# Substitutions in a minibinder against the Magnetospirillum fulvum terminase small subunit

The target was the terminase small subunit from Magnetospirillum fulvum.

Target sequence: MGTVNASQEPGREEIESALAEASRIKQDTLSFMQAAEKADNVFIRRNEGKPEGYTETPYGAALVGARESVDRLMIVISSLTRLQRSHATMFAADFRELLREIERARVTLAGLGTPPDSEDDDDEEED

Starting binder sequence: SVLDLMKKLEEIDIKDSKELIKGIEKVIEEYKKNPLKKKRKQIIYKRELKRLENVYEKLKKLEAQ

Folding the sequences together gives this model.
């Protein structure tokens, strides 16, 4: 029921709904990334100096995809916030593209799966 | 630290593009001022910084419209 056709501008409720969804997906993706980065760092420490080495970490590919989604969502959220705050208008096609980016990020988040269980933080390196 | 600033920038619900642009500039300045010393952390943070710079450029274009 929330379909926006090419000739209609998005309503205020549609913009607010999109912002809420984009924000939720971004936060969930960041939570996954935090746990996955910790797990990858543990893997790197445990394999540091081994003669067989490694070419990938357990979560390296997933982290690339997750980071790209967060980057796109930061732009999406900024665009929607400008519409909300400035009372600007947006072509329906541009809003539909923002919704596509949100859906793409939702699919990416779903594909990441369950975050890895966090191990004890005593392994972390500090600056 | 640069890491703390990066995570704060992403975790805080900063929706205003002008505020987000200022936050990214702060991260870039902090990195130039206090470069990370450990080589492994430098590689990781340079990669993250490059991605943040890409977001920065897109936000600047958005503000120019």
């Amino acid at each position: 029921m929330g379909t926006v056709n090419a000739s209609q501008e998005p309503g205020r409720e549609e913009i607010e709904s999109a912002l809420a969804e984009a924000s939720r997906i971004k936060q969930d993706t960041l939570s996954f990334m935090q746990a996955a980065e910790k797990a990858d760092n543990v893997f790197i420490r445990r394999n540091e100096g081994k003669p067989e080495g490694y070419t990938e970490t357990p979560y390296g590919a997933a982290l690339v995809g997750a980071r790209e989604s967060v980057d796109r969502l930061m732009i999406v959220i900024s665009s929607l916030t400008r519409l909300q705050r400035s009372h600007a208008t947006m072509f329906a096609a541009d809003f539909r593209e923002l919704l596509r980016e949100i859906e793409r990020a939702r699919v990416t988040l779903a594909g990441l799966g369950t975050p890895p269980d966090s191990e004890d933080d005593d392994d972390e390196e500090e600056d | 630290s640069v890491l703390d600033l990066m995570k704060k920038l992403e975790e805080i619900d900063i929706k205003d593009s002008k505020e987000l642009i200022k936050g990214i500039e702060k991260v870039i300045e902090e990195y130039k001022k206090n470069p990370l010393k450990k080589k492994r952390k430098q590689i990781i943070y340079k990669r993250e910084l490059k991605r943040l710079e890409n977001v920065y450029e897109k936000l600047k274009k958005l503000e120019a419209q």

All structures and all gains or losses in binding were computed predictions, and none was checked by experiment.

## E10H and K15E

Substituting E10H in helix 1 of the binder and K15E in the following loop decreased predicted affinity. Neither the starting design nor this variant could be placed reliably on the target, so contacts offered no explanation. The starting design remained the parent.

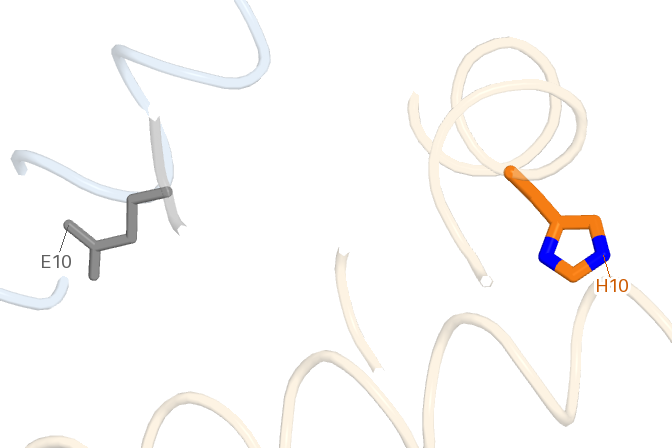
E10H, with the old binder laid onto the new pose, the old side chain gray and the new one orange; target residues, blue in close-ups, are too distant to appear here. Here and below, any dashes link polar atoms that lie close in one sampled model; the description keeps to bonds found in a majority of the models.

## E10K and L20E

Pairing E10K with L20E in helix 2 was predicted to diminish binding. Again, no dependable binding mode emerged. Replacing a leucine with a charged residue may have disturbed the binder's fold, but the two substitutions were not tested apart.

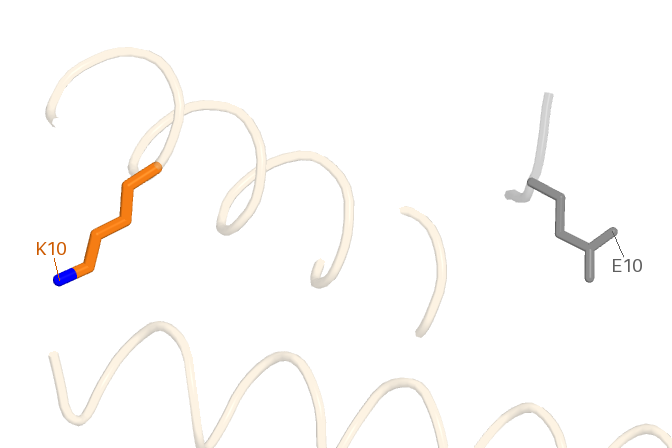
E10K, with the old binder laid onto the new pose and no target residue near enough to draw.

## L59Y and L62M

Together, L59Y and L62M in helix 3 were predicted to boost binding. The binder now took up a defined position. Tyr59 lay against target Met74, Ile75 and Ser78 and hydrogen-bonded to the Met74 backbone, while Met62 rested on target Ile75 and Ser79. The longer side chains may have covered this partly hydrophobic patch better, although neither could be credited alone. This variant became the parent.

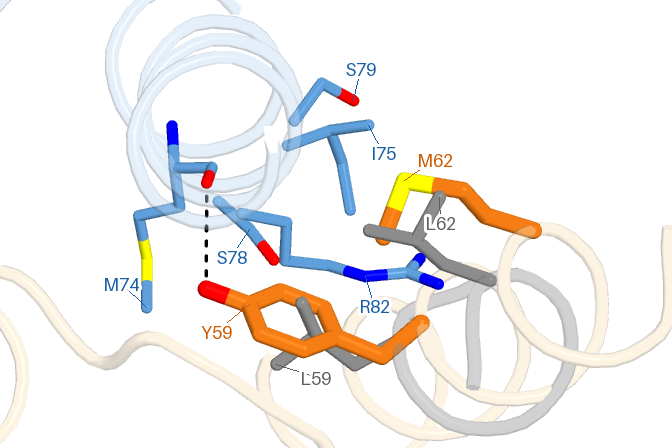
L59Y and L62M with target Met74, Ile75, Ser78, Ser79 and Arg82.

## E63Q

With E63Q near the end of helix 3, predicted affinity decreased sharply. Glu63 had only grazed target Arg82, yet the glutamine variant had no reliable placement. Losing an attraction between opposite charges may have contributed, but so marginal a contact did not explain the size of the effect.

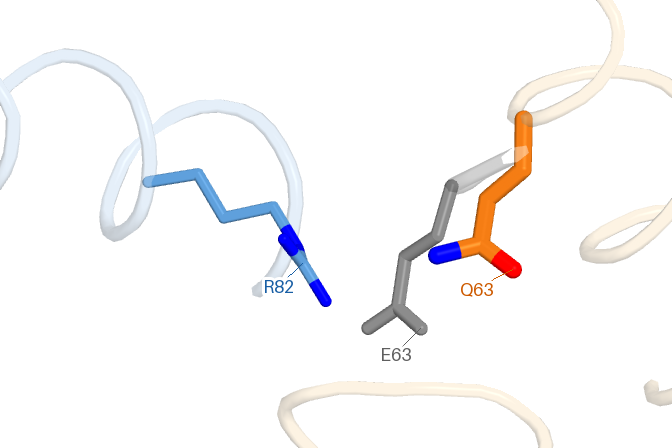
E63Q with target Arg82.

## R51E and E63M

The helix 3 substitutions R51E and E63M were predicted to diminish binding greatly. Arg51 had formed a salt bridge with target Asp71 and leaned against target Arg67 despite their like charges. Glutamate would probably repel Asp71, and the variant's position became uncertain. However, Glu63 was also replaced, and changing it alone had already been costly.

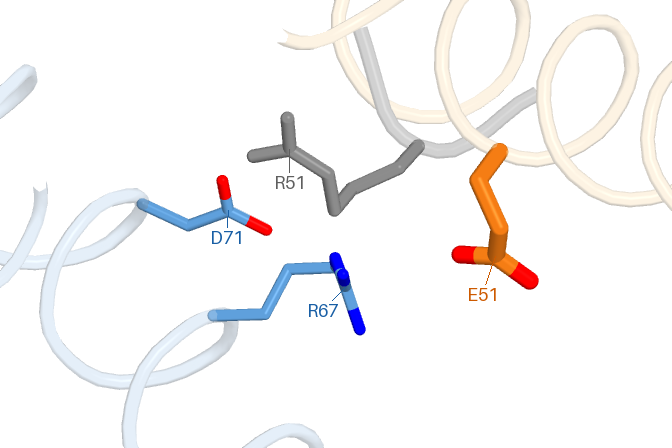
R51E laid onto the parent's pose, with target Arg67 and Asp71.

## E48V

E48V, also in helix 3, caused a large decrease in predicted affinity. Glu48 had lain against target Arg67 in a salt bridge, and the valine variant could not be docked with confidence. Valine carries no charge and is less suited to helices, and either property may have mattered.

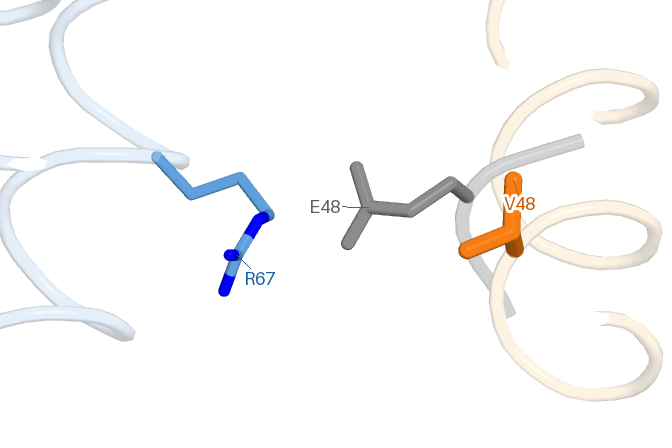
E48V laid onto the parent's pose, with target Arg67.

## K38Y and K41T

Combining K38Y, in the loop before helix 3, with K41T, within that helix, was predicted to diminish binding strongly. Lys38 had contacted target Asp127, and Lys41 had hydrogen-bonded to the backbone of target Glu125. No clear binding mode remained, possibly because the pair removed positive charge beside the target's acidic C-terminus.

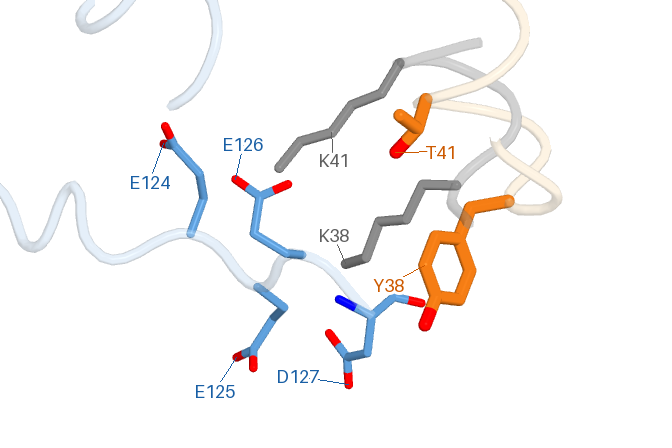
K38Y and K41T laid onto the parent's pose, with target Glu124, Glu125, Glu126 and Asp127.

## K41E and R47Q

When K41E and R47Q were introduced into helix 3, predicted affinity decreased steeply. Gln47 removed a positive charge close to target Arg67, in principle easing repulsion. Glu41, however, put a negative charge where lysine had bonded to the target's acidic end. That reversal plausibly outweighed any relief, though the modelled complex was too uncertain to tell.

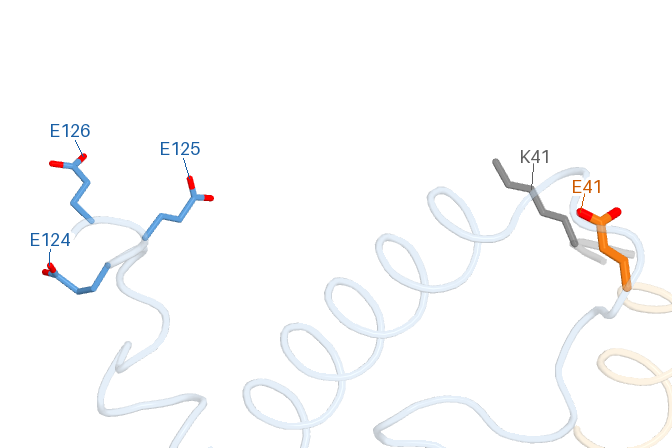
K41E with target Glu124, Glu125 and Glu126.

## K15A

The loop substitution K15A was predicted to diminish binding substantially. Lys15 had hydrogen-bonded through its backbone to target Ser78 and rested against target Thr81. Alanine could in principle keep the backbone bond, so the variant's lack of a settled position suggested that the long, charged side chain mattered.

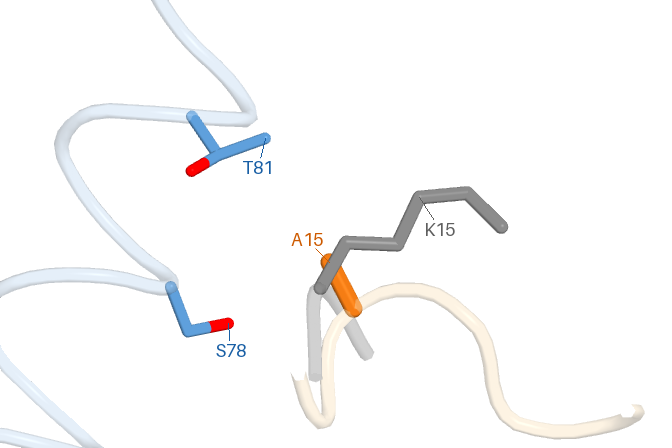
K15A with target Ser78 and Thr81.

## E11R

With E11R in helix 1, predicted affinity increased sharply. Glu11 had bonded to target Gln27 only through its own backbone. Arg11 kept that interaction, added hydrogen bonds to the backbone and side chain of Gln27 and to target Ser31, and lay across target Leu30. Arginine's long stem and hydrogen-donating tip appeared to suit this mixed nonpolar and polar surface. Elsewhere, binder Leu36 and Lys41 gained contact with target Asp127. This variant became the parent.

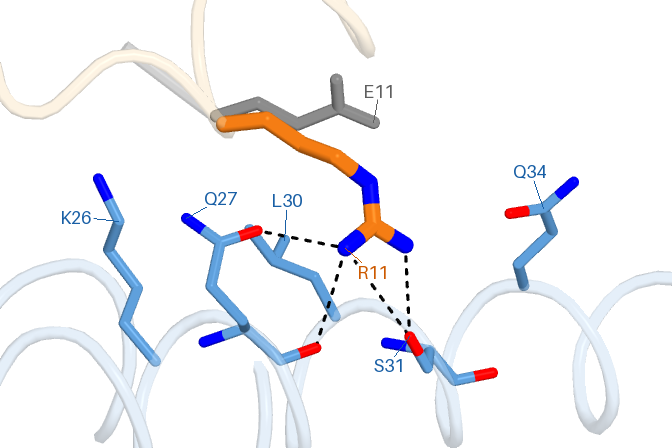
E11R with target Lys26, Gln27, Leu30, Ser31 and Gln34.

## R11K

Exchanging that arginine for lysine, R11K, greatly decreased predicted affinity. Lys11 retained the bond from its backbone to target Gln27 and the contact with target Leu30, but lost the side-chain hydrogen bonds to Gln27 and Ser31. Positive charge alone therefore seemed insufficient, pointing to the bonds made by arginine's guanidinium group.

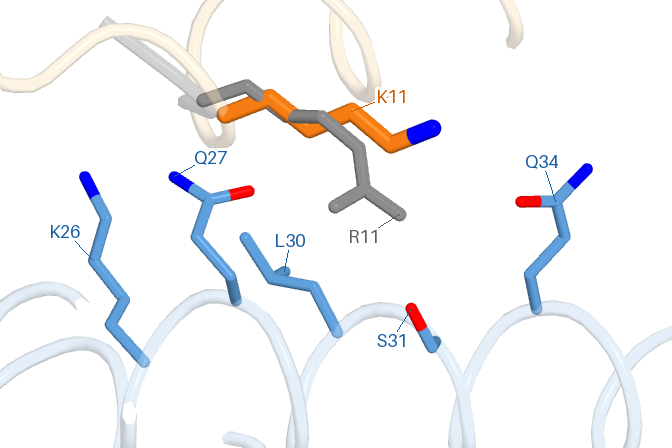
R11K with target Lys26, Gln27, Leu30, Ser31 and Gln34.

## R11Y

An aromatic substitution at the same position, R11Y, was predicted to diminish binding severely. The variant gave no trustworthy arrangement on the target. A rigid ring with a single hydroxyl probably could not reproduce arginine's bonds to target Gln27 and Ser31, and Arg11 was kept.

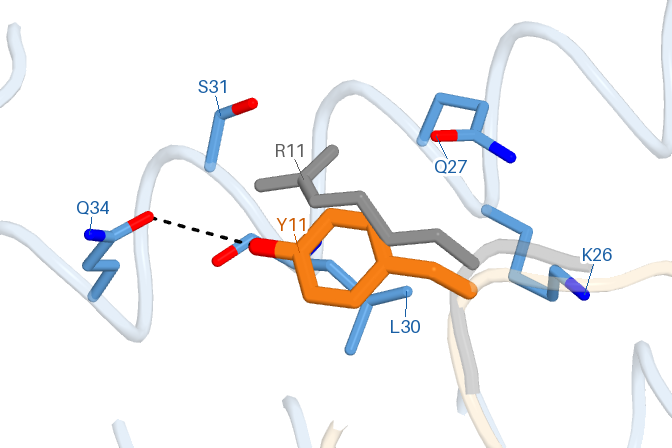
R11Y with target Lys26, Gln27, Leu30, Ser31 and Gln34.

## E10G

E10G in helix 1 produced a large decrease in predicted affinity. Glu10 had contacted target Leu30 and hydrogen-bonded through its backbone to target Lys26. Glycine offers no side chain for packing and may have loosened the end of the helix, consistent with the variant's poorly defined placement.

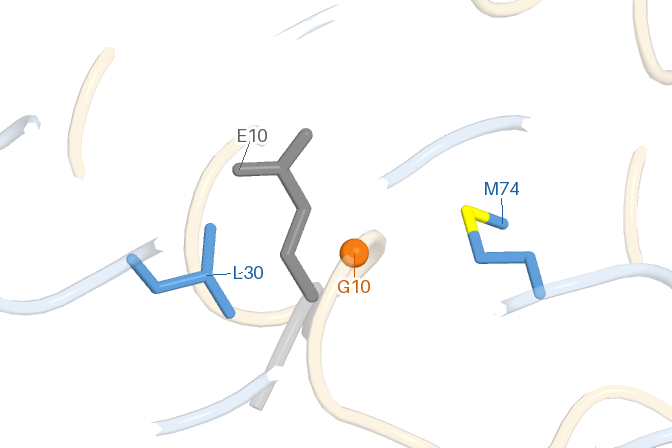
E10G with target Leu30 and Met74.

## D13Y

In the loop after helix 1, D13Y was predicted to diminish binding greatly. Asp13 had engaged the target through a hydrogen bond to Ser23, a salt bridge with Lys26 and contact with Ile77. Neutral tyrosine could not supply the salt bridge and was perhaps too bulky for the site. Its own contacts could not be assigned reliably.

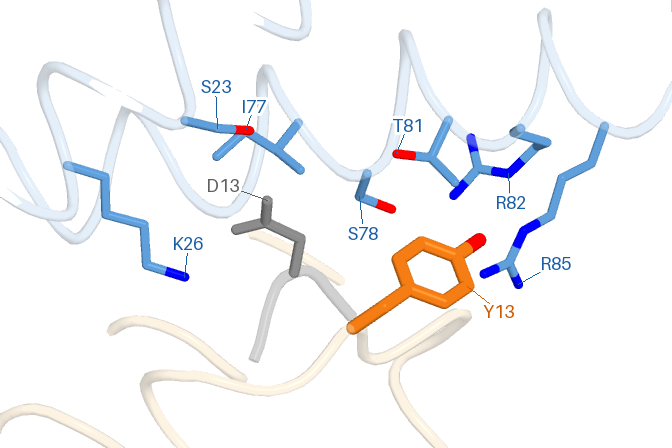
D13Y with target residues including Ser23, Lys26 and Ile77.

## K37E

After the charge reversal K37E in the loop before helix 3, predicted affinity decreased steeply. Lys37 had made only glancing contact with target Asp127, but the variant lost its defined position. Longer-range repulsion from the target's acidic tail was a possible cause.

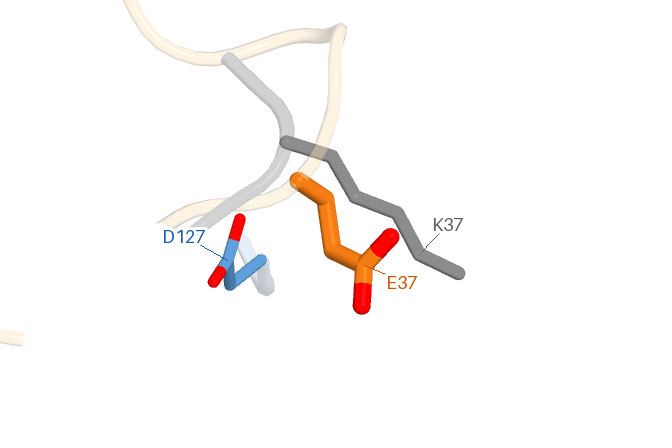
K37E laid onto the parent's pose, with target Asp127.

## K37R and E63I

K37R together with E63I was predicted to diminish binding strongly. The original residues had only brushed target Asp127 and Arg82, respectively, so contacts did little to explain why the complex became uncertain. Arg37 preserved the charge, and the earlier Glu63 replacements made E63I the likelier cause, though it was not isolated.

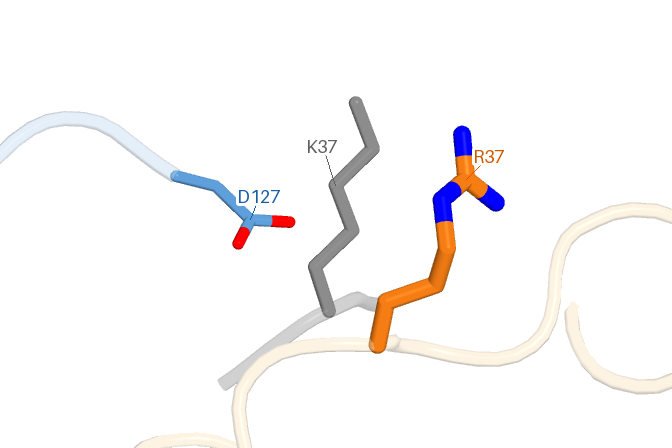
K37R laid onto the parent's pose, with target Asp127.

## Y59M

Y59M in helix 3 was predicted to boost binding. Met59 kept tyrosine's contacts with target Met74, Ile75 and Ser78 without the hydrogen bond to the Met74 backbone. The salt bridge between binder Glu48 and target Arg67 also disappeared. A flexible, nonpolar side chain may have fitted the patch more closely, but the contacts alone did not account for the gain. This variant became the parent.

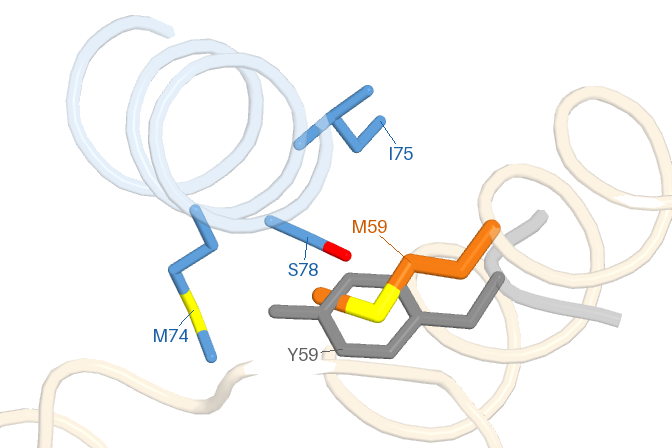
Y59M with target Met74, Ile75 and Ser78.

## K38A and L52M

With K38A in the loop and L52M in helix 3, predicted affinity decreased greatly. In the parent, Lys38 had skimmed target Glu125, Glu126 and Asp127, and Leu52 had just reached target Met74. The variant could not be positioned reliably. Lost attraction to the acidic tail or altered packing around position 52 could have been responsible, and neither substitution was kept.

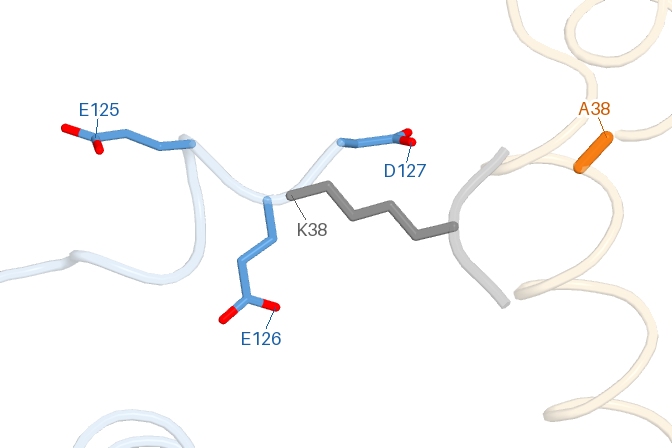
K38A laid onto the parent's pose, with target Glu125, Glu126 and Asp127.

## The resulting design: E11R, L59M and L62M

The best design was the Y59M variant, which differed from the start by E11R, L59M and L62M. Its predicted affinity was far higher than that of the starting design, and its interface was modelled with confidence.

Final binder sequence: SVLDLMKKLERIDIKDSKELIKGIEKVIEEYKKNPLKKKRKQIIYKRELKRLENVYEKMKKMEAQ

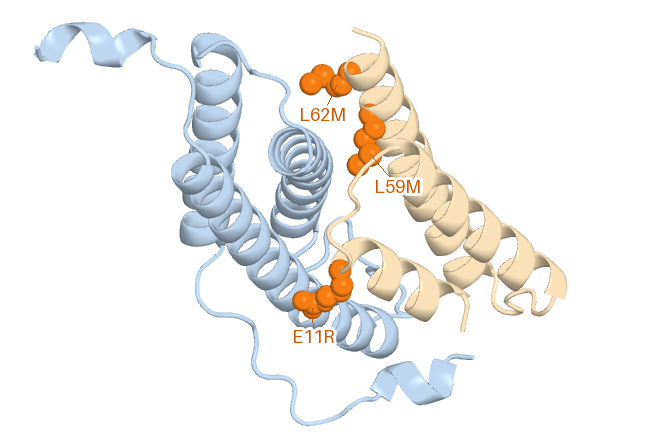
The final complex, with the target pale blue, the binder pale orange and side chains that differ from the start as orange spheres.

The predictions favored a binder that engaged the target from Ser23 to Ser31 through the end of helix 1 and the adjoining loop. Position 11 needed arginine rather than glutamate, lysine or tyrosine, apparently for its combination of packing and hydrogen bonding. Around it, Glu10, the small acidic Asp13 and the long basic Lys15 were each preferred to their replacements. Binder Asp16 formed a salt bridge with target Arg85 but was never varied.

On helix 3, the predictions favored nonpolar coverage of target Met74 and Ile75, with methionine preferred to tyrosine at position 59 and binder Val55 and Lys58 lying alongside. Met62 arrived in a beneficial pair but was not among the final contacts, so its role remained unclear. Binder Arg51 complemented target Asp71, and lysines at positions 37, 38 and 41 appeared to suit the acidic tail, although only position 37 among these was tested alone.

The changes to avoid, by these predictions, were glycine at position 10, tyrosine at 11 or 13, truncation of Lys15 and loss of positive charge near the target's C-terminus. Glutamate was also best retained at binder positions 48 and 63, even though neither made a prominent contact in the final model.